Mutating a minibinder against a MobA-like NTP transferase domain

The binder covers a surface of loops, short helical stretches and a few strand residues, where arginines lie among glycines and nonpolar side chains. This surface belongs to the target, a MobA-like NTP transferase domain-containing protein from Pluralibacter gergoviae.

Target sequence: MNTPGIIILAAGLGTRFRRAGGVGNKLLAPLADGALLLEQTLAHAQASGLPPVVVTRPEYAEILTLAQRRGVRTVCLPSGGSGESIAAGVRAAQARAGWLIVPGDMAWITAEDHRRVAQALAEGAEQVRLRWQGFPGHPVGFSAAWRERLLALRGDSGARALLDSALLRAIDAHVGVIRDADLPGLSGRF

Starting binder, 65 residues in three helices: SFEEMVPGMLEAKGYVEEARRKGVPGAKEVMDVYADAMSWDPDSEETSEEILDRAIEEARRLAAQ

Co-folded model of the target and the binder:
């Protein structure tokens, strides 16, 4: 396979969301147009032409149903942190030319954003990420050279420790690449 | 909300840039620490607003040196 895969992280316990007063699973919260938060994230990933997998927990039945309805493969584990979730996604897409890592609640990362990261990997970059106004964002892409290091990830710091400023290509983009979801139960609209 | 947080994010960035111009150690890392917390730790015990408030406070402290 000559293109990278997209790893959508959807196995978080929702601690931050619930501490802010959120009810249920943030990824299933409706946006203003009625789409679910995760659904919009998946739609943009699918529109890129790169194959996504959703990494989630076996007890998140609604997320599994949502992914199935969209024809997106899922990977389940009782994740202990974002490092383990990334490793599981890479294992499921192990033969890919690289991986784009995207948190499931970052619904404003567009199809073109995914393609820009994939193109930079195809041009030989080993690590790529989008940024806005100096704020590092997503997707975060790794070439296949990083397979074994990604497979070994553990803990709750994602792929942070693998990022090397000497190798990382940062690409200026738009505010959506750093936008996480608003707190839907507190602000009324997504 | 994210939109309500944007002015604070740009404020922190401004302080970090000032601290860097003065050569204050640790200024660069303030933005990285904030971004890492938002990007890689969805189950942090702090809210997004609490993380931002700490980043602004630290950036302001460094810029004042």
């Amino acid at each position: 396979m000559n293109t990278p895969g997209i790893i959508i992280l959807a196995a978080g316990l929702g601690t931050r969301f619930r501490r802010a007063g959120g009810v249920g699973n943030k990824l299933l919260a409706p946006l203003a147009d009625g789409a679910l938060l995760l659904e919009q994230t998946l739609a943009h990933a699918q529109a890129s032409g790169l194959p996504p997998v959703v990494v989630t927990r076996p007890e998140y039945a609604e997320i599994l149903t949502l992914a199935q309805r969209r024809g997106v493969r899922t990977v389940c584990l009782p994740s202990g942190g974002s490092g383990e979730s990334i490793a599981a996604g890479v294992r499921a897409a192990q033969a890919r030319a690289g991986w784009l890592i995207v948190p499931g609640d970052m619904a404003w990362i567009t199809a073109e954003d995914h393609r820009r990261v994939a193109q930079a990997l195809a041009e030989g970059a080993e690590q790529v990420r989008l940024r806005w106004q100096g704020f590092p964002g997503h997707p975060v892409g790794f070439s296949a050279a990083w397979r074994e290091r990604l497979l070994a990830l553990r803990g709750d710091s994602g792929a942070r420790a693998l990022l090397d400023s000497a190798l990382l290509r940062a690409i200026d983009a738009h505010v959506g690449v750093i936008r996480d979801a608003d707190l839907p139960g507190l602000s009324g609209r997504f | 909300s994210f939109e309500e947080m944007v002015p604070g994010m740009l404020e922190a960035k401004g302080y970090v840039e000032e601290a860097r111009r003065k050569g204050v150690p640790g200024a660069k890392e303030v933005m990285d620490v904030y971004a890492d917390a938002m990007s890689w730790d969805p189950d942090s015990e702090e809210t997004s607003e609490e993380i931002l408030d700490r980043a602004i406070e630290e950036a302001r402290r460094l810029a004042a040196q």

Every structure and every effect on binding described here comes from computation, not experiment. Each round makes two mutations in the best design so far and is compared with it. Mutated residues always belong to the binder, and the partners they touch belong to the target.

1. What do Asp41Leu and Ile51Phe do? Asp41, in a binder loop, hydrogen bonds through its backbone to Arg16 and sits near the like-charged Asp156. Ile51, in helix 3, grazes Arg16.

Prediction: The pair is computed to be strongly unfavorable and is dropped. No reliable binding arrangement emerges, so there are no new contacts to interpret. Leucine may suit this polar spot poorly, but neither mutation is tested alone.

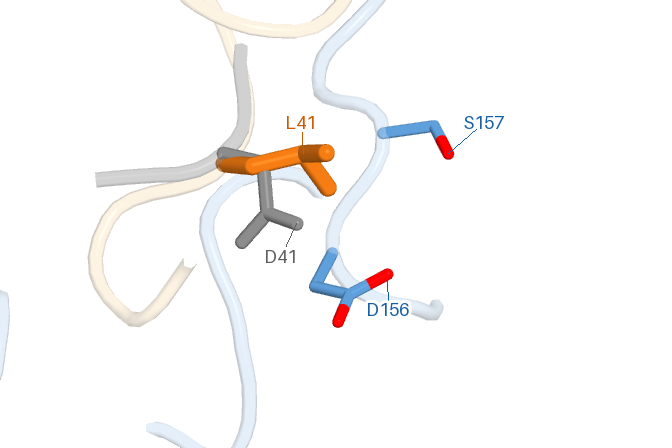
Asp41Leu near target Asp156 and Ser157, with the old side chain gray, the new one orange and target residues blue. In every panel, a dashed line is a polar contact in that particular model; some don't hold up in repeat predictions, and the text doesn't count them.

2. How do Lys13Phe and Asp36Leu fare? Lys13, in helix 1, hydrogen bonds to Gln133 and rests against it and Phe135. Asp36, in helix 2, forms a salt bridge with Arg160.

Prediction: Predicted binding is weaker, and the starting design stays. The binder docks differently, with Phe13 against Glu59 and Leu36 lacking a steady partner. Neither new side chain can hydrogen bond, so the pair probably removes links that hold the original orientation.

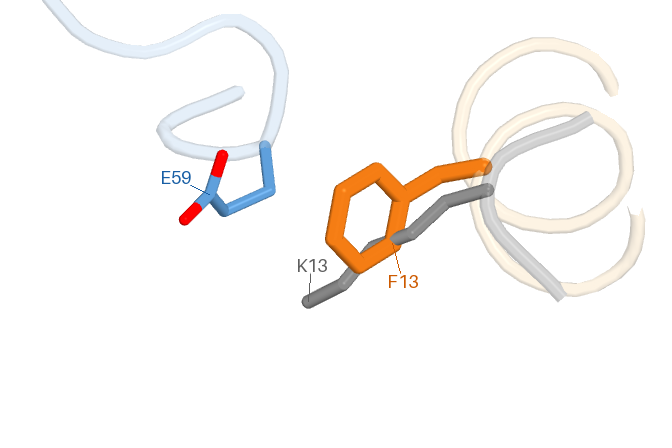
Lys13Phe with target Glu59, the old binder laid onto the new pose.

3. What follows from Tyr34Phe and Asp41Ser? Tyr34, in helix 2, lies against Phe135, and Asp41 is the loop residue near Asp156.

Prediction: The variant is predicted to bind more tightly and becomes the best design so far. Phe34 keeps the Phe135 contact, Ser41 hydrogen bonds to the backbone of Asp156, and binder Met31 now also touches Gly134. Trading charge repulsion for a hydrogen bond is a plausible explanation, though Phe34 may contribute.

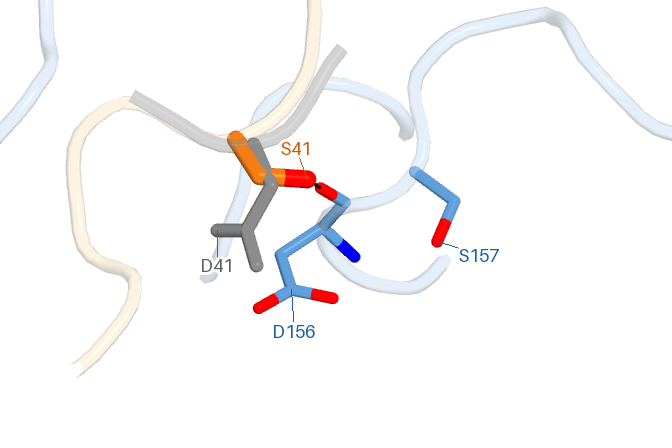
Asp41Ser beside target Asp156 and Ser157.

4. What about Asp32Gln and Glu46Asp? Asp32, in helix 2, only brushes Pro136, while Glu46, in the loop, brushes Arg16 and Arg19.

Prediction: This pair is predicted to be very harmful and is discarded. Gln32 lightly touches Arg129 and Pro136, and Asp46 keeps the same faint contacts. These small differences do not explain so large a loss.

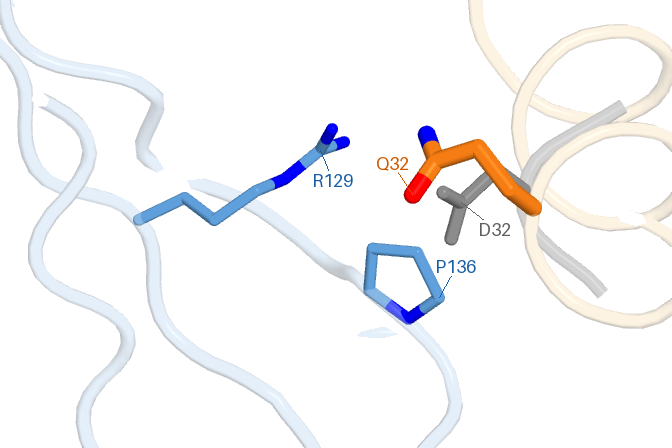
Asp32Gln near target Arg129 and Pro136.

5. How does the design respond to Lys13Arg and Ser41Asp? Lys13 hydrogen bonds to both the side chain and backbone of Gln133, and Ser41 to the backbone of Asp156.

Prediction: The variant is predicted to bind more weakly, so neither mutation is kept. Arg13 retains its packing but loses the bond to the Gln133 backbone, and Asp41 again puts negative charge near Asp156. Either could outweigh the added contacts, which include binder Leu10 against Trp132.

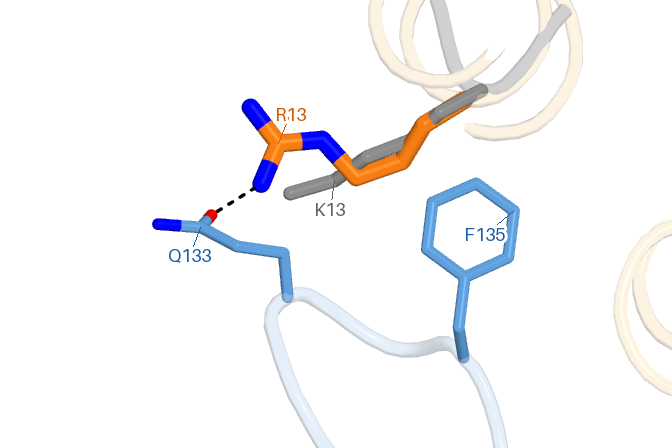
Lys13Arg with target Gln133 and Phe135.

6. What happens with Met31Thr and Asp36Tyr? In helix 2, Met31 covers Gly134 and Phe135, while Asp36 forms a salt bridge with Arg129 and leans on Arg160.

Prediction: Predicted binding is much weaker, and the pair is set aside. The model cannot place the binder with confidence. Threonine is probably too short to replace methionine's packing, and tyrosine brings bulk but no charge to the two arginines.

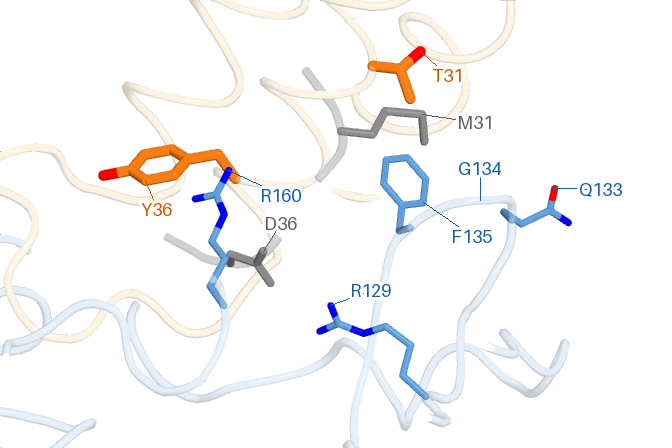
Met31Thr and Asp36Tyr with target Arg129, Gly134, Phe135 and Arg160.

7. What do Ala12Leu and Ile51Leu bring? Ala12, in helix 1, has no steady partner, and Ile51 now rests against Arg16.

Prediction: The pair is computed to be strongly favorable and is carried forward with Phe34 and Ser41. Leu12 reaches Phe135, while Leu51 only grazes Arg16. That arginine gains hydrogen bonds from binder Ser44 and the backbone of binder Glu46. Fuller burial of Phe135 and a better-seated Arg16 could both help, and their shares cannot be separated.

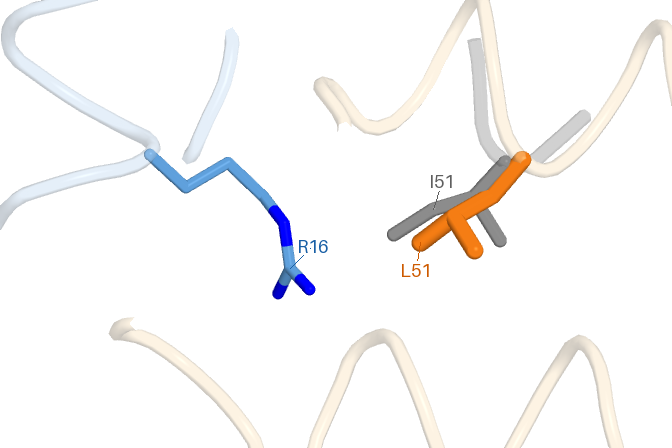
Ile51Leu beside target Arg16.

8. What is the effect of Met38Val and Leu51Phe? Met38, in helix 2, hydrogen bonds to Arg16 through its backbone, and Leu51 has only slight contact with that arginine.

Prediction: The pair is predicted to be harmless but no real gain, so it is not adopted. Val38 keeps the backbone bond and touches Asp180, while Phe51 remains peripheral. Around Arg16, binder Ala37 and Ser44 lose hydrogen bonds and binder Ser48 gains one. Binder Pro42 adds a backbone bond to Thr15, so the exchanges may cancel.

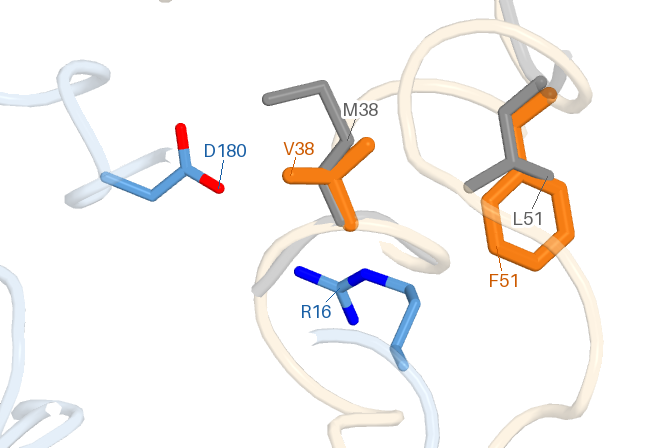
Met38Val and Leu51Phe with target Arg16 and Asp180.

9. How do Lys13Leu and Asp32Tyr fare? Lys13 hydrogen bonds to Gln133 and lies along it and Phe135. Asp32 now sits against Pro136, with its backbone bonded to Arg160.

Prediction: The variant is predicted to bind far more weakly and is dropped. Leu13 touches only Phe135, and Tyr32 only Pro136. Both hydrogen bonds are gone, and nonpolar contact apparently does not make up for them.

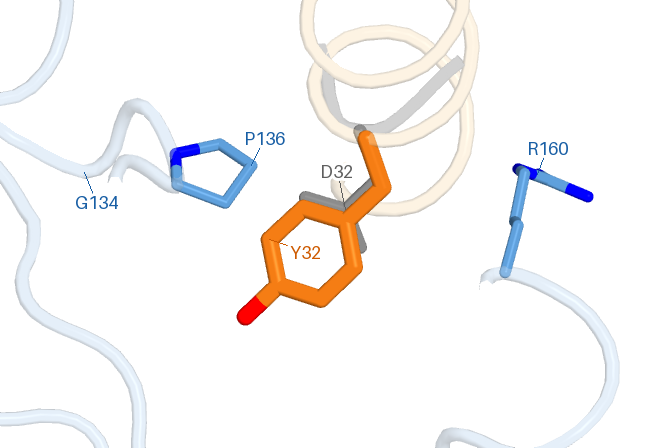
Asp32Tyr with target Gly134, Pro136 and Arg160.

10. What follows from Glu3Arg and Glu50Lys? Glu3, in helix 1, forms a salt bridge with Arg179, and Glu50, in helix 3, forms one with Arg19.

Prediction: The charge reversals are computed to be unfavorable and are not kept. Neither new residue finds a steady partner, binder Asp36 loses its bridge to Arg160, and binder Asp43 comes near the like-charged Asp156. Positive side chains are likely a poor match for these target arginines.

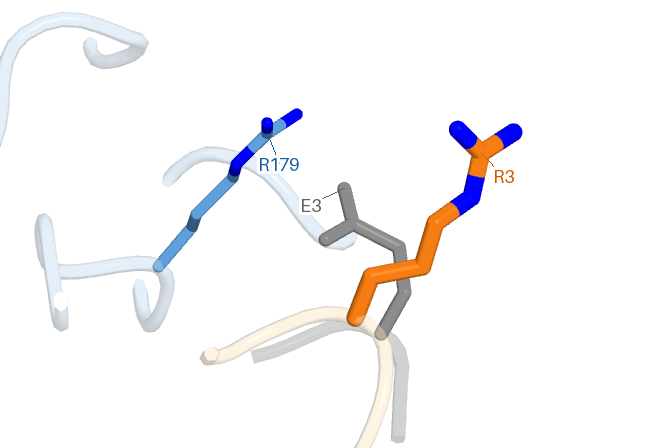
Glu3Arg near target Arg179.

11. What about Met9Val and Glu45Asp? Met9, in helix 1, lies against Phe135, and the backbone of Glu45, in the loop, hydrogen bonds to Arg19.

Prediction: Predicted binding is far weaker, so the best design so far stands. Both contacts survive and binder Glu49 reaches Pro184, but binder Glu3 loses its bridge to Arg179. Valine is less suited to a helix than methionine and may shift helix 1, though the contacts only partly explain the loss.

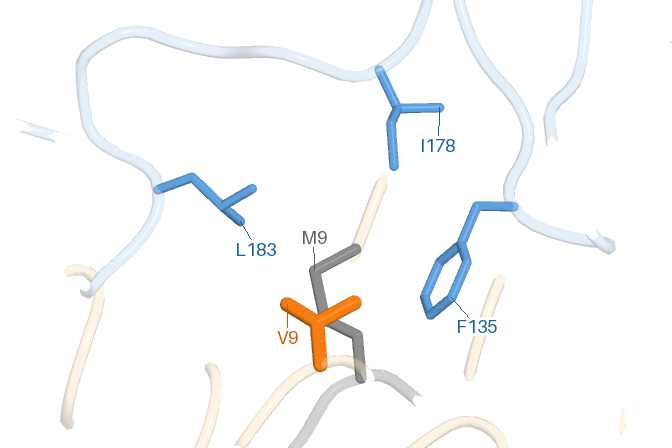
Met9Val with target Phe135, Ile178 and Leu183.

12. What happens with Met9Ser and Asp43Trp? Met9 touches Phe135. Asp43 nestles against the target's Gly12 to Thr15 stretch, hydrogen bonding to the backbone of its Leu13, Gly14 and Thr15.

Prediction: These mutations are predicted to be very harmful and are discarded. No dependable complex is modelled. A small carboxylate can accept several backbone hydrogen bonds, which bulky tryptophan cannot do, and serine probably leaves Phe135 less covered.

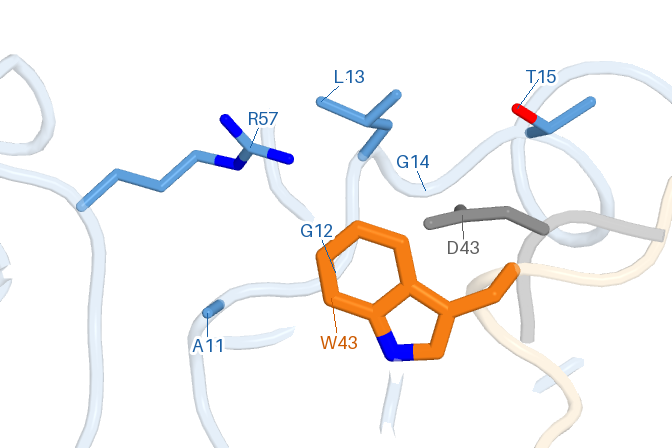
Asp43Trp near target Gly12, Leu13, Gly14 and Thr15, the variant laid onto the earlier design's pose.

13. What do Glu29Asp and Val33Ala do? Both original residues sit in helix 2 and only skim Arg160.

Prediction: Predicted binding is about the same, and the pair is not adopted. Asp29 forms a salt bridge with Arg160, while Ala33 stays marginal. The bridge may add little because binder Asp36 already pairs with that arginine.

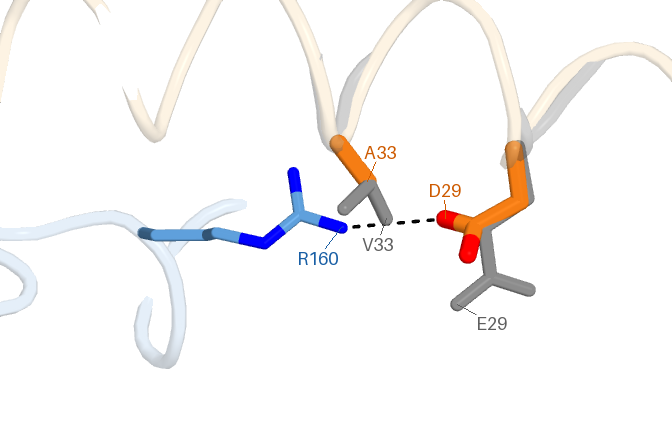
Glu29Asp and Val33Ala beside target Arg160.

14. How does the design respond to Ser1Val and Phe2Tyr? Ser1 has no steady partner, while Phe2, in helix 1, rests on Val175, Ile178 and Arg179.

Prediction: The pair is computed to be unfavorable and is left behind. Val1 touches Ile178 and makes backbone hydrogen bonds with it and Asp180, and binder Met9 also reaches Ile178. Tyr2, however, moves to Leu183. The new contacts may not repay the loss of the ring's original seat.

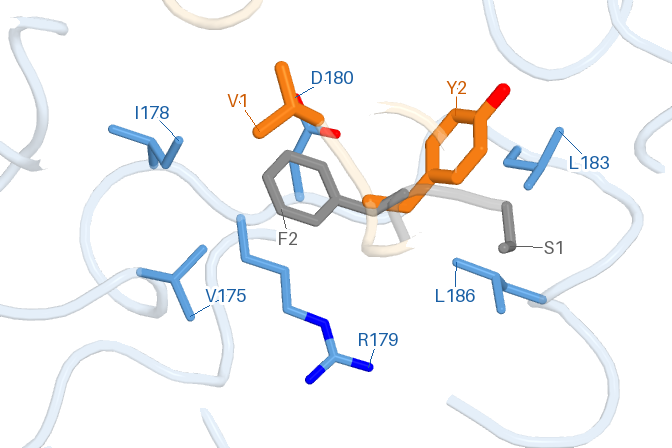
Phe2Tyr and Ser1Val with target Val175, Ile178, Arg179, Asp180 and Leu183.

15. What is the effect of Met9Leu and Lys13Arg? Both original residues touch Phe135, and Lys13 also hydrogen bonds to Gln133.

Prediction: The variant is predicted to bind more weakly and is not kept. Both new residues still meet Phe135, and Arg13 adds a bond to the Gln133 backbone, but binder Asp32 leaves Pro136. The contacts give no clear cause, although arginine here also accompanied a loss in round 5.

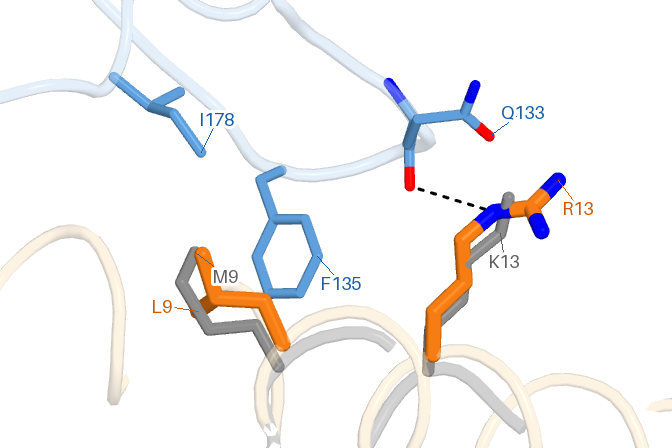
Lys13Arg and Met9Leu with target Gln133, Phe135 and Ile178.

16. What do Ser1Glu and Phe2Leu bring? Ser1 makes no lasting contact, and Phe2 covers Val175, Ile178 and Arg179.

Prediction: The pair is predicted to be harmful and is dropped. Glu1 grazes Trp132 and Val175, and Leu2 has no steady partner. Binder Glu4 takes over the Arg179 bridge from Glu3, while binder Met5 and Val6 reach Trp132 and Pro184. Without phenylalanine, the start of helix 1 seems to settle less favorably.

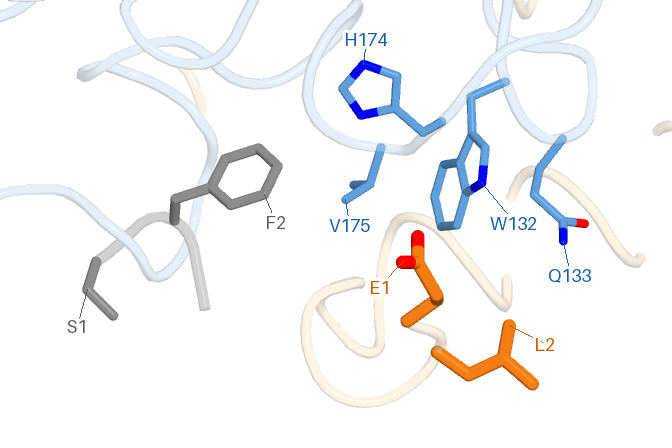
Phe2Leu and Ser1Glu near target Trp132 and Val175, the old binder laid onto the new pose.

The best design overall comes from round 7 and carries Ala12Leu, Tyr34Phe, Asp41Ser and Ile51Leu. Its interface is modelled with confidence, and its predicted binding is much stronger than the starting design's.

Final sequence: SFEEMVPGMLELKGYVEEARRKGVPGAKEVMDVFADAMSWSPDSEETSEELLDRAIEEARRLAAQ

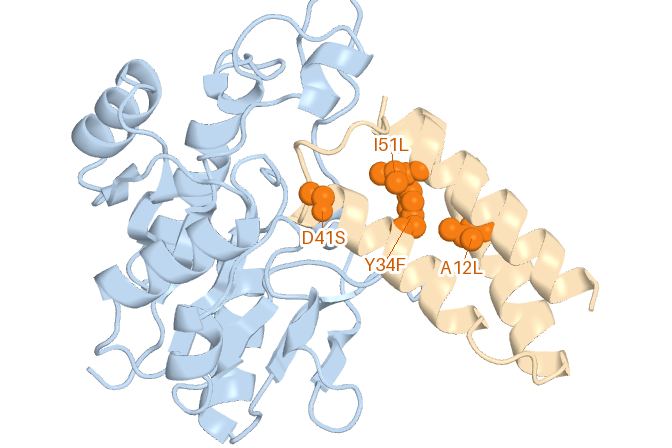
The final complex, with the target pale blue, the binder pale orange and side chains that differ from the start as orange spheres.

What does this target want from a binder? Since the mutations come in pairs, preferences at single positions are inferences.

The predictions favor nonpolar cover for target Phe135, supplied by binder Met9, Leu12, Met31 and Phe34, with Lys13 alongside bonding to Gln133. They also favor phenylalanine at binder position 2, against target Val175 and Ile178. Binder Trp40 sits among target Leu9, Ile86, Ile101, His138 and Val140 and looks like an anchor, although no round tests it.

The polar surface is predicted to suit acidic binder residues: Glu3 for target Arg179, Asp36 for Arg129 and Arg160, and Glu50 for Arg19. The favored binder loop has a small, neutral serine at 41 beside target Asp156, Asp43 against the backbone of target Leu13 to Thr15, and several hydrogen bonds to target Arg16, mostly from its backbone.

The predictions argue against positive charge facing the target's arginines, negative charge at binder position 41, and bulky or nonpolar replacements for binder Asp32, Asp36 and Asp43. They also disfavor replacing binder Phe2, Met9 or Lys13, even with close chemical relatives.